# Side-chain substitutions in a minibinder for a putative peptidoglycan-binding protein

The target was a putative peptidoglycan-binding domain-containing protein from Bacillota.

Target sequence: MTYIVQPGDTLYLIAQQFNTTVDAIVALNSQITNPNLIFPGQLINIPGPASFCPLLHQGDRGPGVTRLQQLLSFAGFNPGPIDGIFGPRTQSALNAFQFSQKELERTGVADPETWSALGAACQPRSEVVTYVIRPSDTLFIIAIRYNVTVESLLRINPLITDPNFLRVGQAINIPPNA

Starting binder sequence: MVRLVYAYKSPDYSSAIYVVDVDGEEFTGTATFEGPKTREEFRRALEEFIRSDPRFNGDLEASNYRIR

Binding was never measured; all structures and outcomes here are computational predictions.

## The paired strand and its neighbours

The first mutant carried E26->G in the binder's third strand. E26 had formed a backbone hydrogen bond with target V168 and rested against that residue. The mutant was predicted to bind far more weakly than the starting design, which remained the baseline, the best design so far. No reliable binding pose emerged. Glycine can make the same backbone bond, so lost side-chain packing or a more flexible strand was the likelier cause.

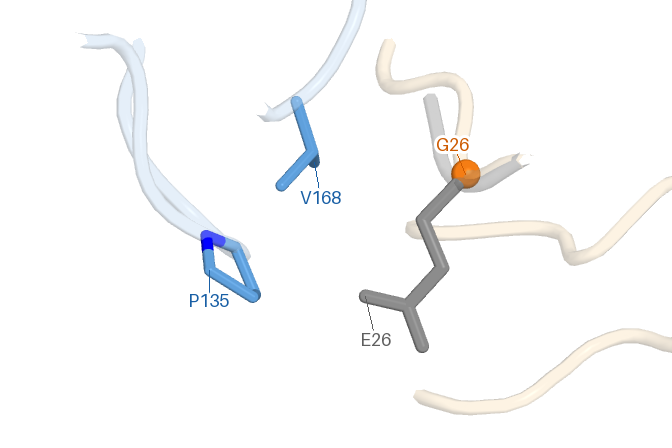
E26->G near target P135 and V168, overlaid on the baseline pose, with the old side chain gray, the new residue orange and target residues blue. In every panel, a dashed line is a polar contact in that particular model; only those that persist from model to model count as bonds in the text.

The next mutant combined Y18->F, E25->Q, F27->Y and T28->V. Binder Y18 had touched target F165, E25 had formed a salt bridge with target R167, and F27 had lain across target F165, L166 and R167. T28 had hydrogen-bonded to the target backbone at D137 and paired with L166. Together the substitutions were expected to reduce affinity greatly, and the complex became uncertain. Valine has threonine's shape without its hydroxyl, which may have cost the D137 bond, although any of the other changes could have contributed.

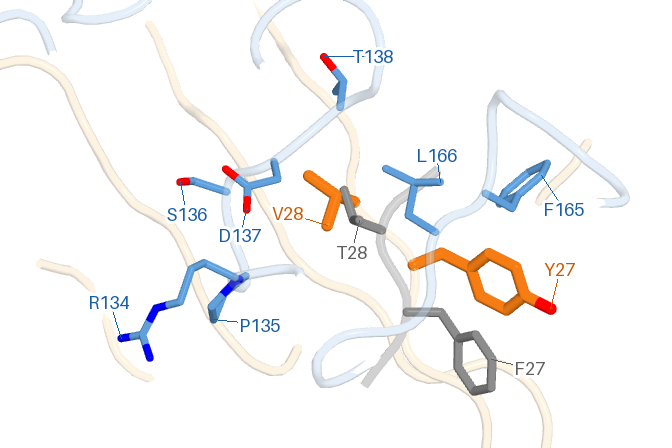
T28->V and F27->Y with target R134 through T138, F165 and L166.

Y6->F and Y18->L altered two binder tyrosines: Y6, in the first strand, had grazed target S136, and Y18, in the second, had leaned on target F165. Predicted binding was much worse, with no dependable pose. Leucine may have been a poor replacement for a flat ring beside F165, but its effect could not be separated from the loss of the Y6 hydroxyl.

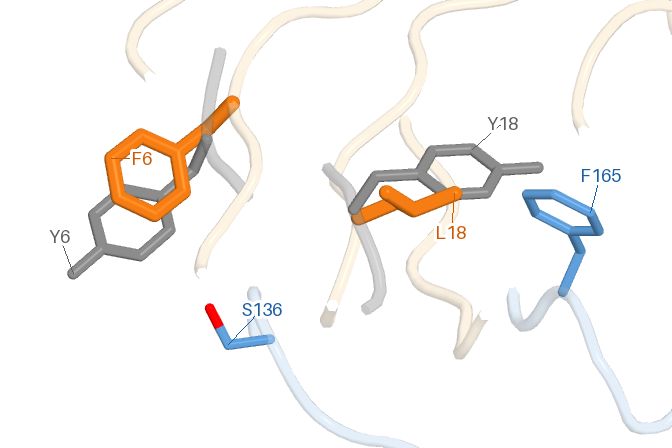
Y18->L and Y6->F with target S136 and F165.

Another mutant joined V5->K and Y8->V in the first strand to the loop substitutions S63->R and N64->D. Of the original residues, only Y8 had reached the target, lightly brushing its F74. This binder was predicted to bind far more weakly and could not be placed with confidence. So faint a contact hardly explained the loss; a disturbance of the binder's own fold was one possibility.

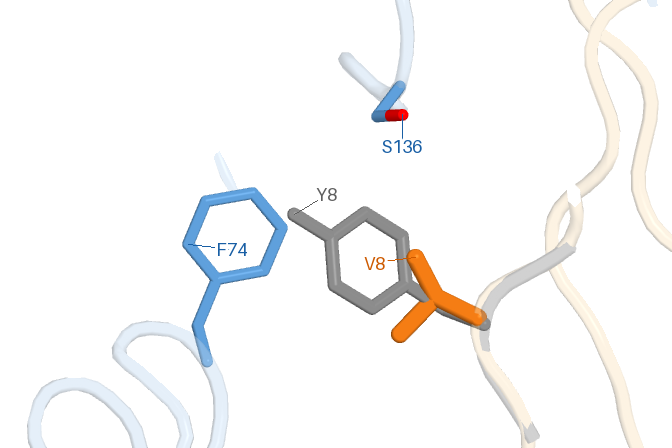
Y8->V near target F74 and S136, overlaid on the baseline pose.

F27->Y was then paired with R55->F. Binder F27 had covered target F165 through R167, while R55 had reached from a loop to form a salt bridge with target D162 and touch F165. The pair was expected to reduce affinity sharply, and no trustworthy contacts could be assigned. Phenylalanine cannot supply arginine's charge, and tyrosine may have put a hydroxyl where it had no partner. Either could have been responsible.

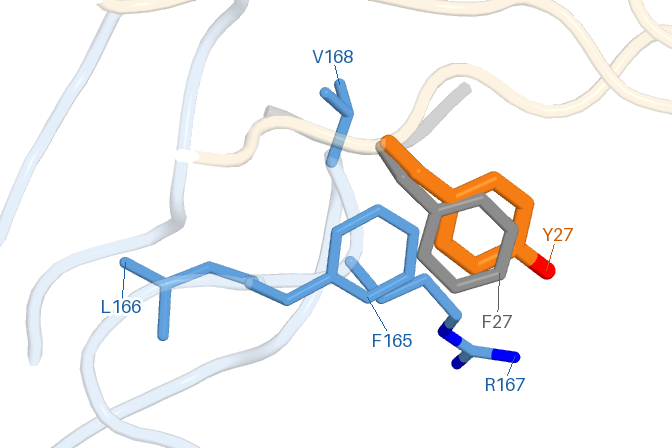
F27->Y beside target F165 through V168, overlaid on the baseline pose.

## The helix, loops and central strands

S52->R, in the binder's helix, and S63->R, in a loop, replaced serines that had made no lasting contact with the target. The mutant was predicted to bind much worse, and its position on the target was unresolved. Direct contacts offered no explanation. Both mutants containing S63->R had now fared poorly, but neither tested it alone.

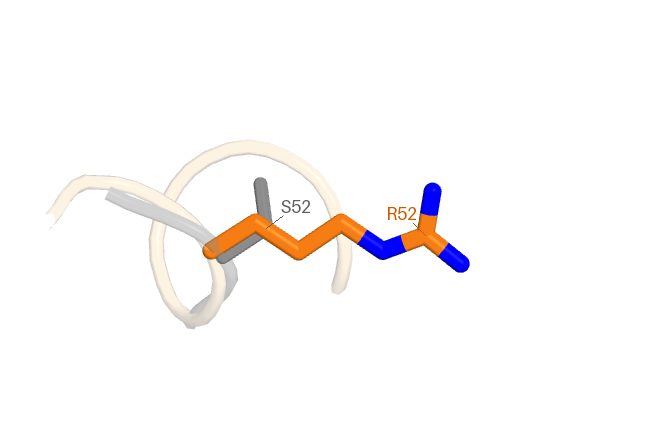
S52->R overlaid on the baseline pose, with no target residue near enough to draw.

V20->A and E26->D each shortened a binder side chain. V20, in the second strand, had touched target F165, and E26 had lain against target V168. A large loss of affinity was predicted, without a reliable pose. Alanine may have left a gap beside F165, while aspartate generally suits a strand less well than glutamate.

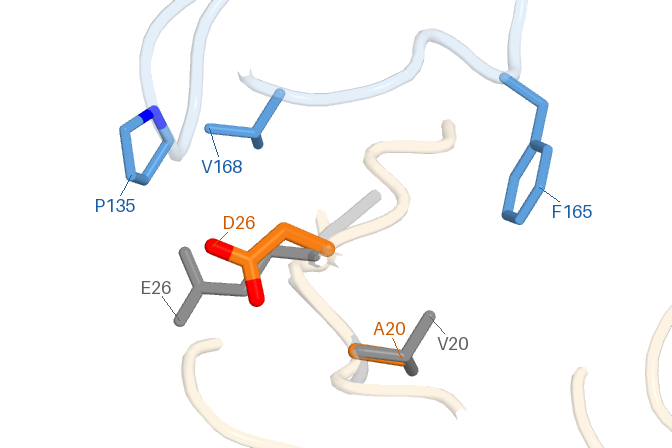
E26->D and V20->A near target P135, F165 and V168, overlaid on the baseline pose.

D59->Q changed a binder loop residue that had made no persistent target contact. The mutant was predicted to bind more tightly and became the baseline, so later mutants all carried Q59. The glutamine did not engage the target steadily either. Removing a negative charge may have favored the loop's conformation or the overall electrostatics, but the contacts did not account for the gain.

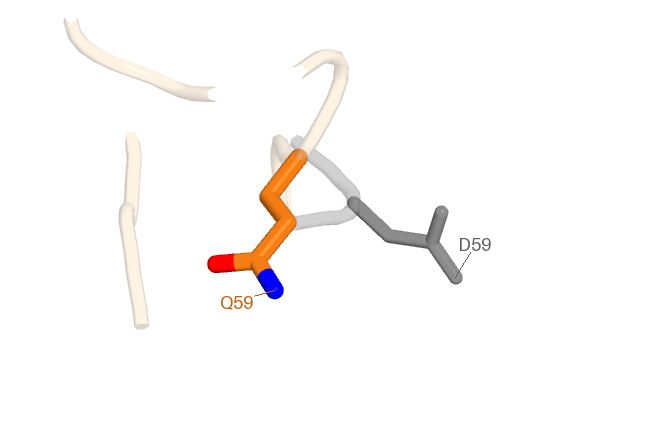
D59->Q, with no target residue near enough to draw.

The following mutant carried E26->L, T28->I and T30->S in the third strand, plus T38->S in a loop. Binder E26, T28 and T30 had paired through their backbones with target V168, L166 and N164, respectively. In this baseline T28 had also hydrogen-bonded to the target backbone at S136 and D137, and T30 had made a further bond to target N164 and touched T138. Binder T38 had no regular partner. The set was expected to reduce affinity greatly, and it left the pose uncertain. Isoleucine's lack of a hydroxyl at position 28 was a plausible contributor, though not an isolated one.

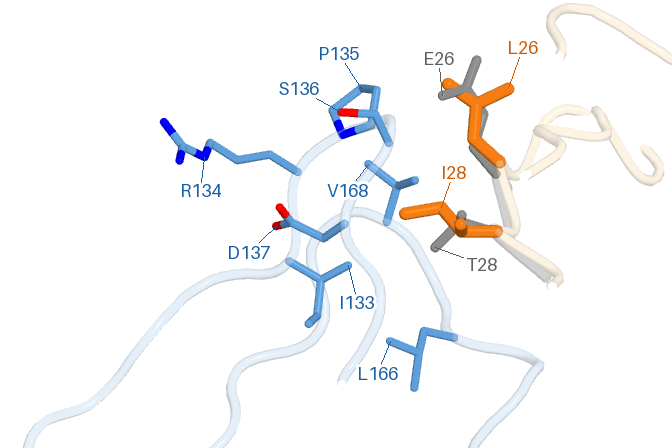
T28->I and E26->L with target I133 through D137, L166 and V168.

## Around target F165 and the P135 loop

F56->Y added a hydroxyl to a binder loop residue that had rested against target F165. Predicted binding was far weaker, and no convincing complex was obtained. Because this was the only substitution, the loss could be assigned to it. The hydroxyl probably crowded its surroundings or was shielded from water without gaining a hydrogen bond.

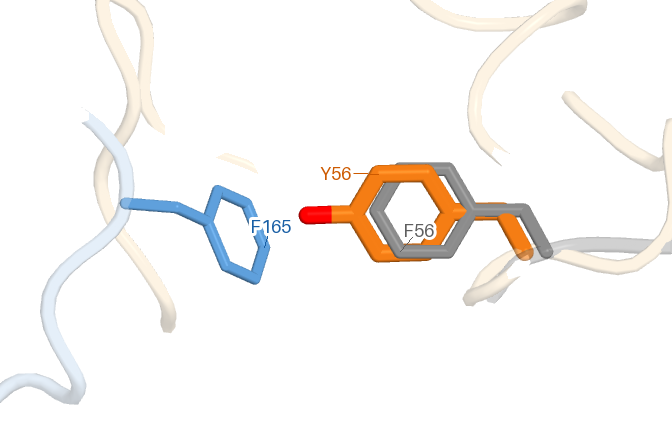
F56->Y beside target F165, overlaid on the baseline pose.

F27->L replaced the third-strand ring that had spanned target F165, L166 and R167. This mutant was predicted to bind much worse, with no well-defined pose. Hydrophobicity alone seemed insufficient, since leucine lacks the ring's breadth and flatness. The earlier mutants containing tyrosine here were also consistent with a preference for plain phenylalanine, though both had carried other changes.

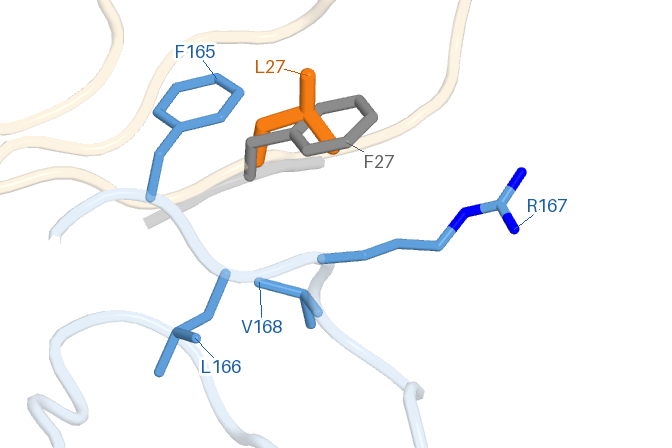
F27->L beside target F165 through V168, overlaid on the baseline pose.

V19->M and V20->W enlarged neighbouring residues of the binder's second strand, which had touched target P135 and F165, respectively. The pair was expected to reduce affinity severely, and the binder's placement became doubtful. Tryptophan may have overfilled the space beside F165. Mutants with smaller and larger residues at position 20 had both lost ground, suggesting a snug fit for valine, although neither isolated that position.

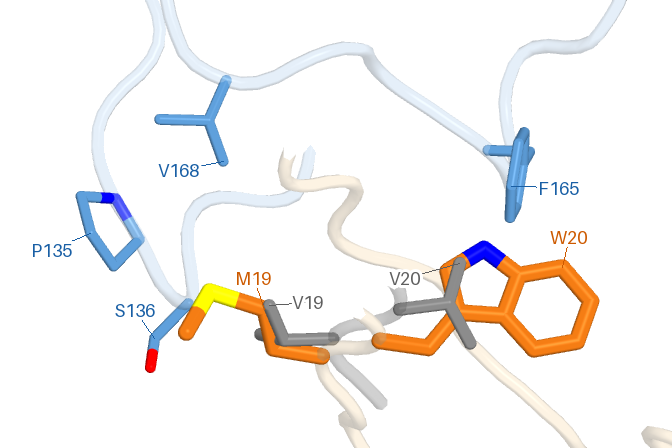
V19->M and V20->W with target P135, S136, F165 and V168.

T28->M changed only the binder threonine that had bonded to the target backbone at S136, D137 and L166 and nestled against L166 and V168. The mutant was predicted to bind far more weakly, and its contacts could not be established. Methionine is longer and has neither a hydroxyl nor a branch near the backbone. The site appeared to need a compact polar side chain, in keeping with the valine and isoleucine mutants.

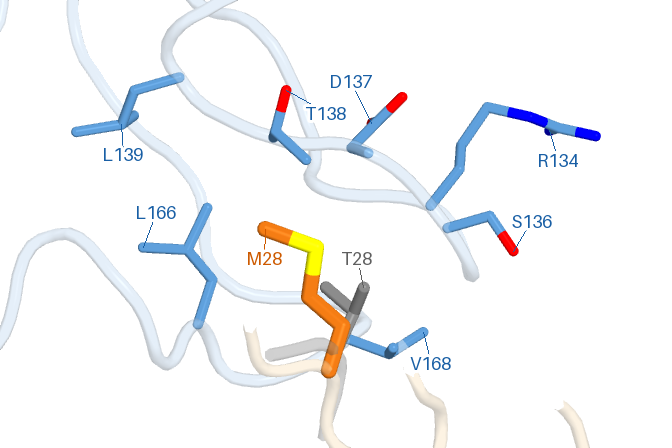
T28->M among target R134, S136 through L139, L166 and V168, overlaid on the baseline pose.

E26->M and T28->N came next. Binder E26 had paired with target V168, while T28 had linked target L166 to the loop holding S136 and D137. Binding was predicted to be much worse. M26 kept the backbone bond and packing with V168. N28 still paired with L166, hydrogen-bonded to the target backbone at R134, S136 and D137, and now pressed against P135 and S136 instead of L166 and V168. The pose shifted, however, and binder V19 lost contact with target P135. Hydrogen bonding at position 28 was apparently not enough without the original fit, though M26 may have shared the blame.

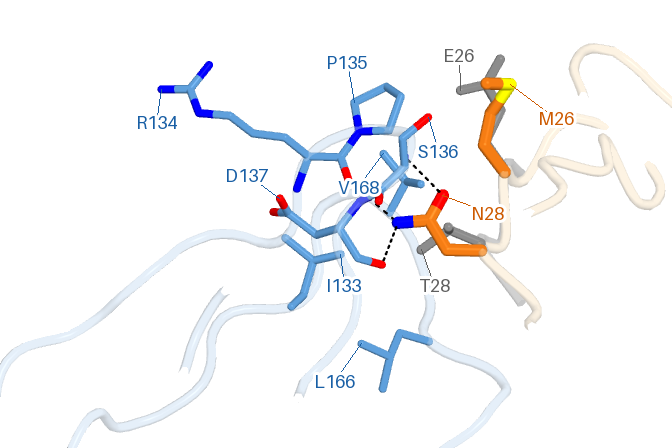
T28->N and E26->M with target I133 through D137, L166 and V168.

## The rim of the interface

Y8->R, in the first strand, was combined with R66->E, in a loop. Neither binder residue had held a steady target contact in the baseline. The pair was expected to enhance affinity, and both were carried forward. R8 lay against target F74 and hydrogen-bonded to its backbone, binder V19 gained a contact with target S136, and E66 found no lasting partner. Arginine's long side chain ends in hydrogen-bond donors well suited to a backbone carbonyl. That offered a reasonable explanation, but a contribution from E66 could not be excluded.

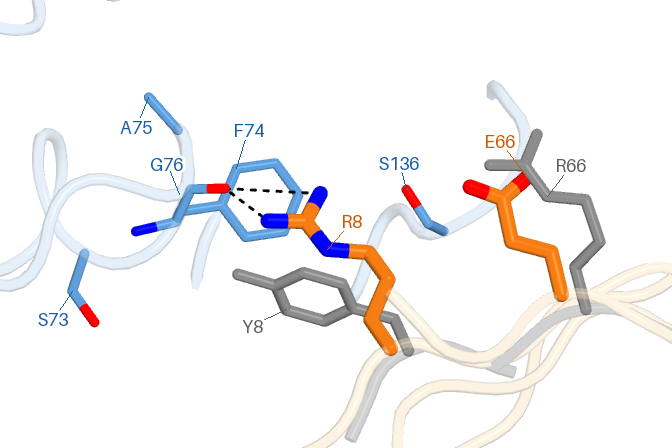
Y8->R and R66->E with target S73 through G76 and S136.

The next mutant combined V5->K and S15->V, in the first and second strands, with the loop substitutions L60->V and Y65->W. None of these binder positions had consistently touched the target. It was predicted to bind better and became the baseline. The new residues made no steady contacts either, and binder Y6 and V19 ceased to rest against target S136, so the interface did not explain the gain. The changes may have steadied the binder's fold; valine, for example, favors strands more than serine does. V5->K had also appeared in a much poorer mutant, a reminder that a group's outcome need not apply to each member.

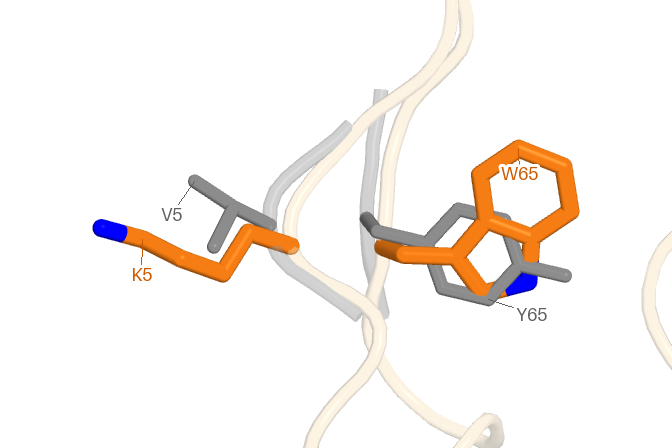
V5->K and Y65->W, with no target residue near enough to draw.

E25->N replaced the third-strand glutamate that had formed a salt bridge with target R167. Predicted affinity was essentially unchanged, and the baseline kept E25. The asparagine hydrogen-bonded to R167 and lay against it, suggesting that a neutral polar contact could stand in for the charge pair.

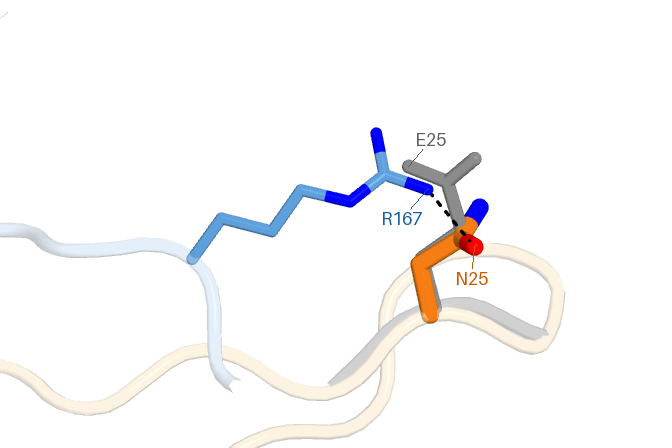
E25->N beside target R167.

## The interface as a whole

The best design overall carried V5->K, Y8->R, S15->V, D59->Q, L60->V, Y65->W and R66->E, and was predicted to bind far more tightly than the starting binder.

Final binder sequence: MVRLKYARKSPDYSVAIYVVDVDGEEFTGTATFEGPKTREEFRRALEEFIRSDPRFNGQVEASNWEIR

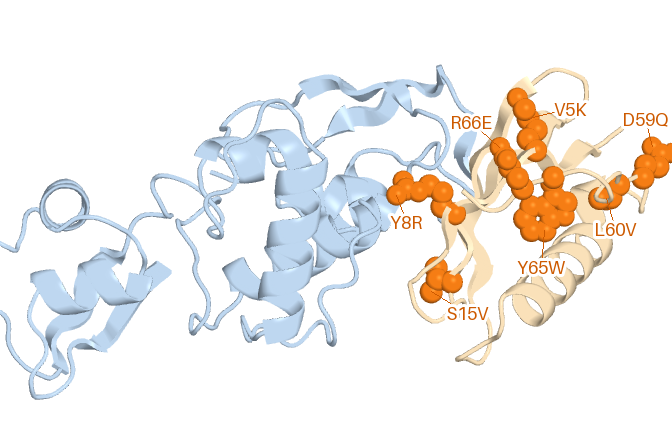
The final complex, with the target pale blue, the binder pale orange and side chains that differ from the start as orange spheres.

The predictions favored a binder strand that paired through positions 26, 28 and 30 with target V168, L166 and N164. Threonine was preferred at 28, probably because it combined a compact shape with a hydroxyl for the target backbone at S136 and D137. Around target F165, they favored keeping binder Y18, V20, F27, R55 and F56, with phenylalanine at 27 and 56 and with R55 also meeting target D162. Binder I17 and V19 supplied nonpolar packing on the target's P135 loop.

The rim allowed more freedom. Either glutamate or asparagine at binder position 25 served target R167, and arginine at 8, introduced alongside E66, reached target F74. The clearest substitutions to avoid were E26->G, F27->L, T28->M and F56->Y, each expected to reduce affinity greatly on its own. Every predicted gain left the central residues intact and came from changes outside them, although some peripheral changes were costly too.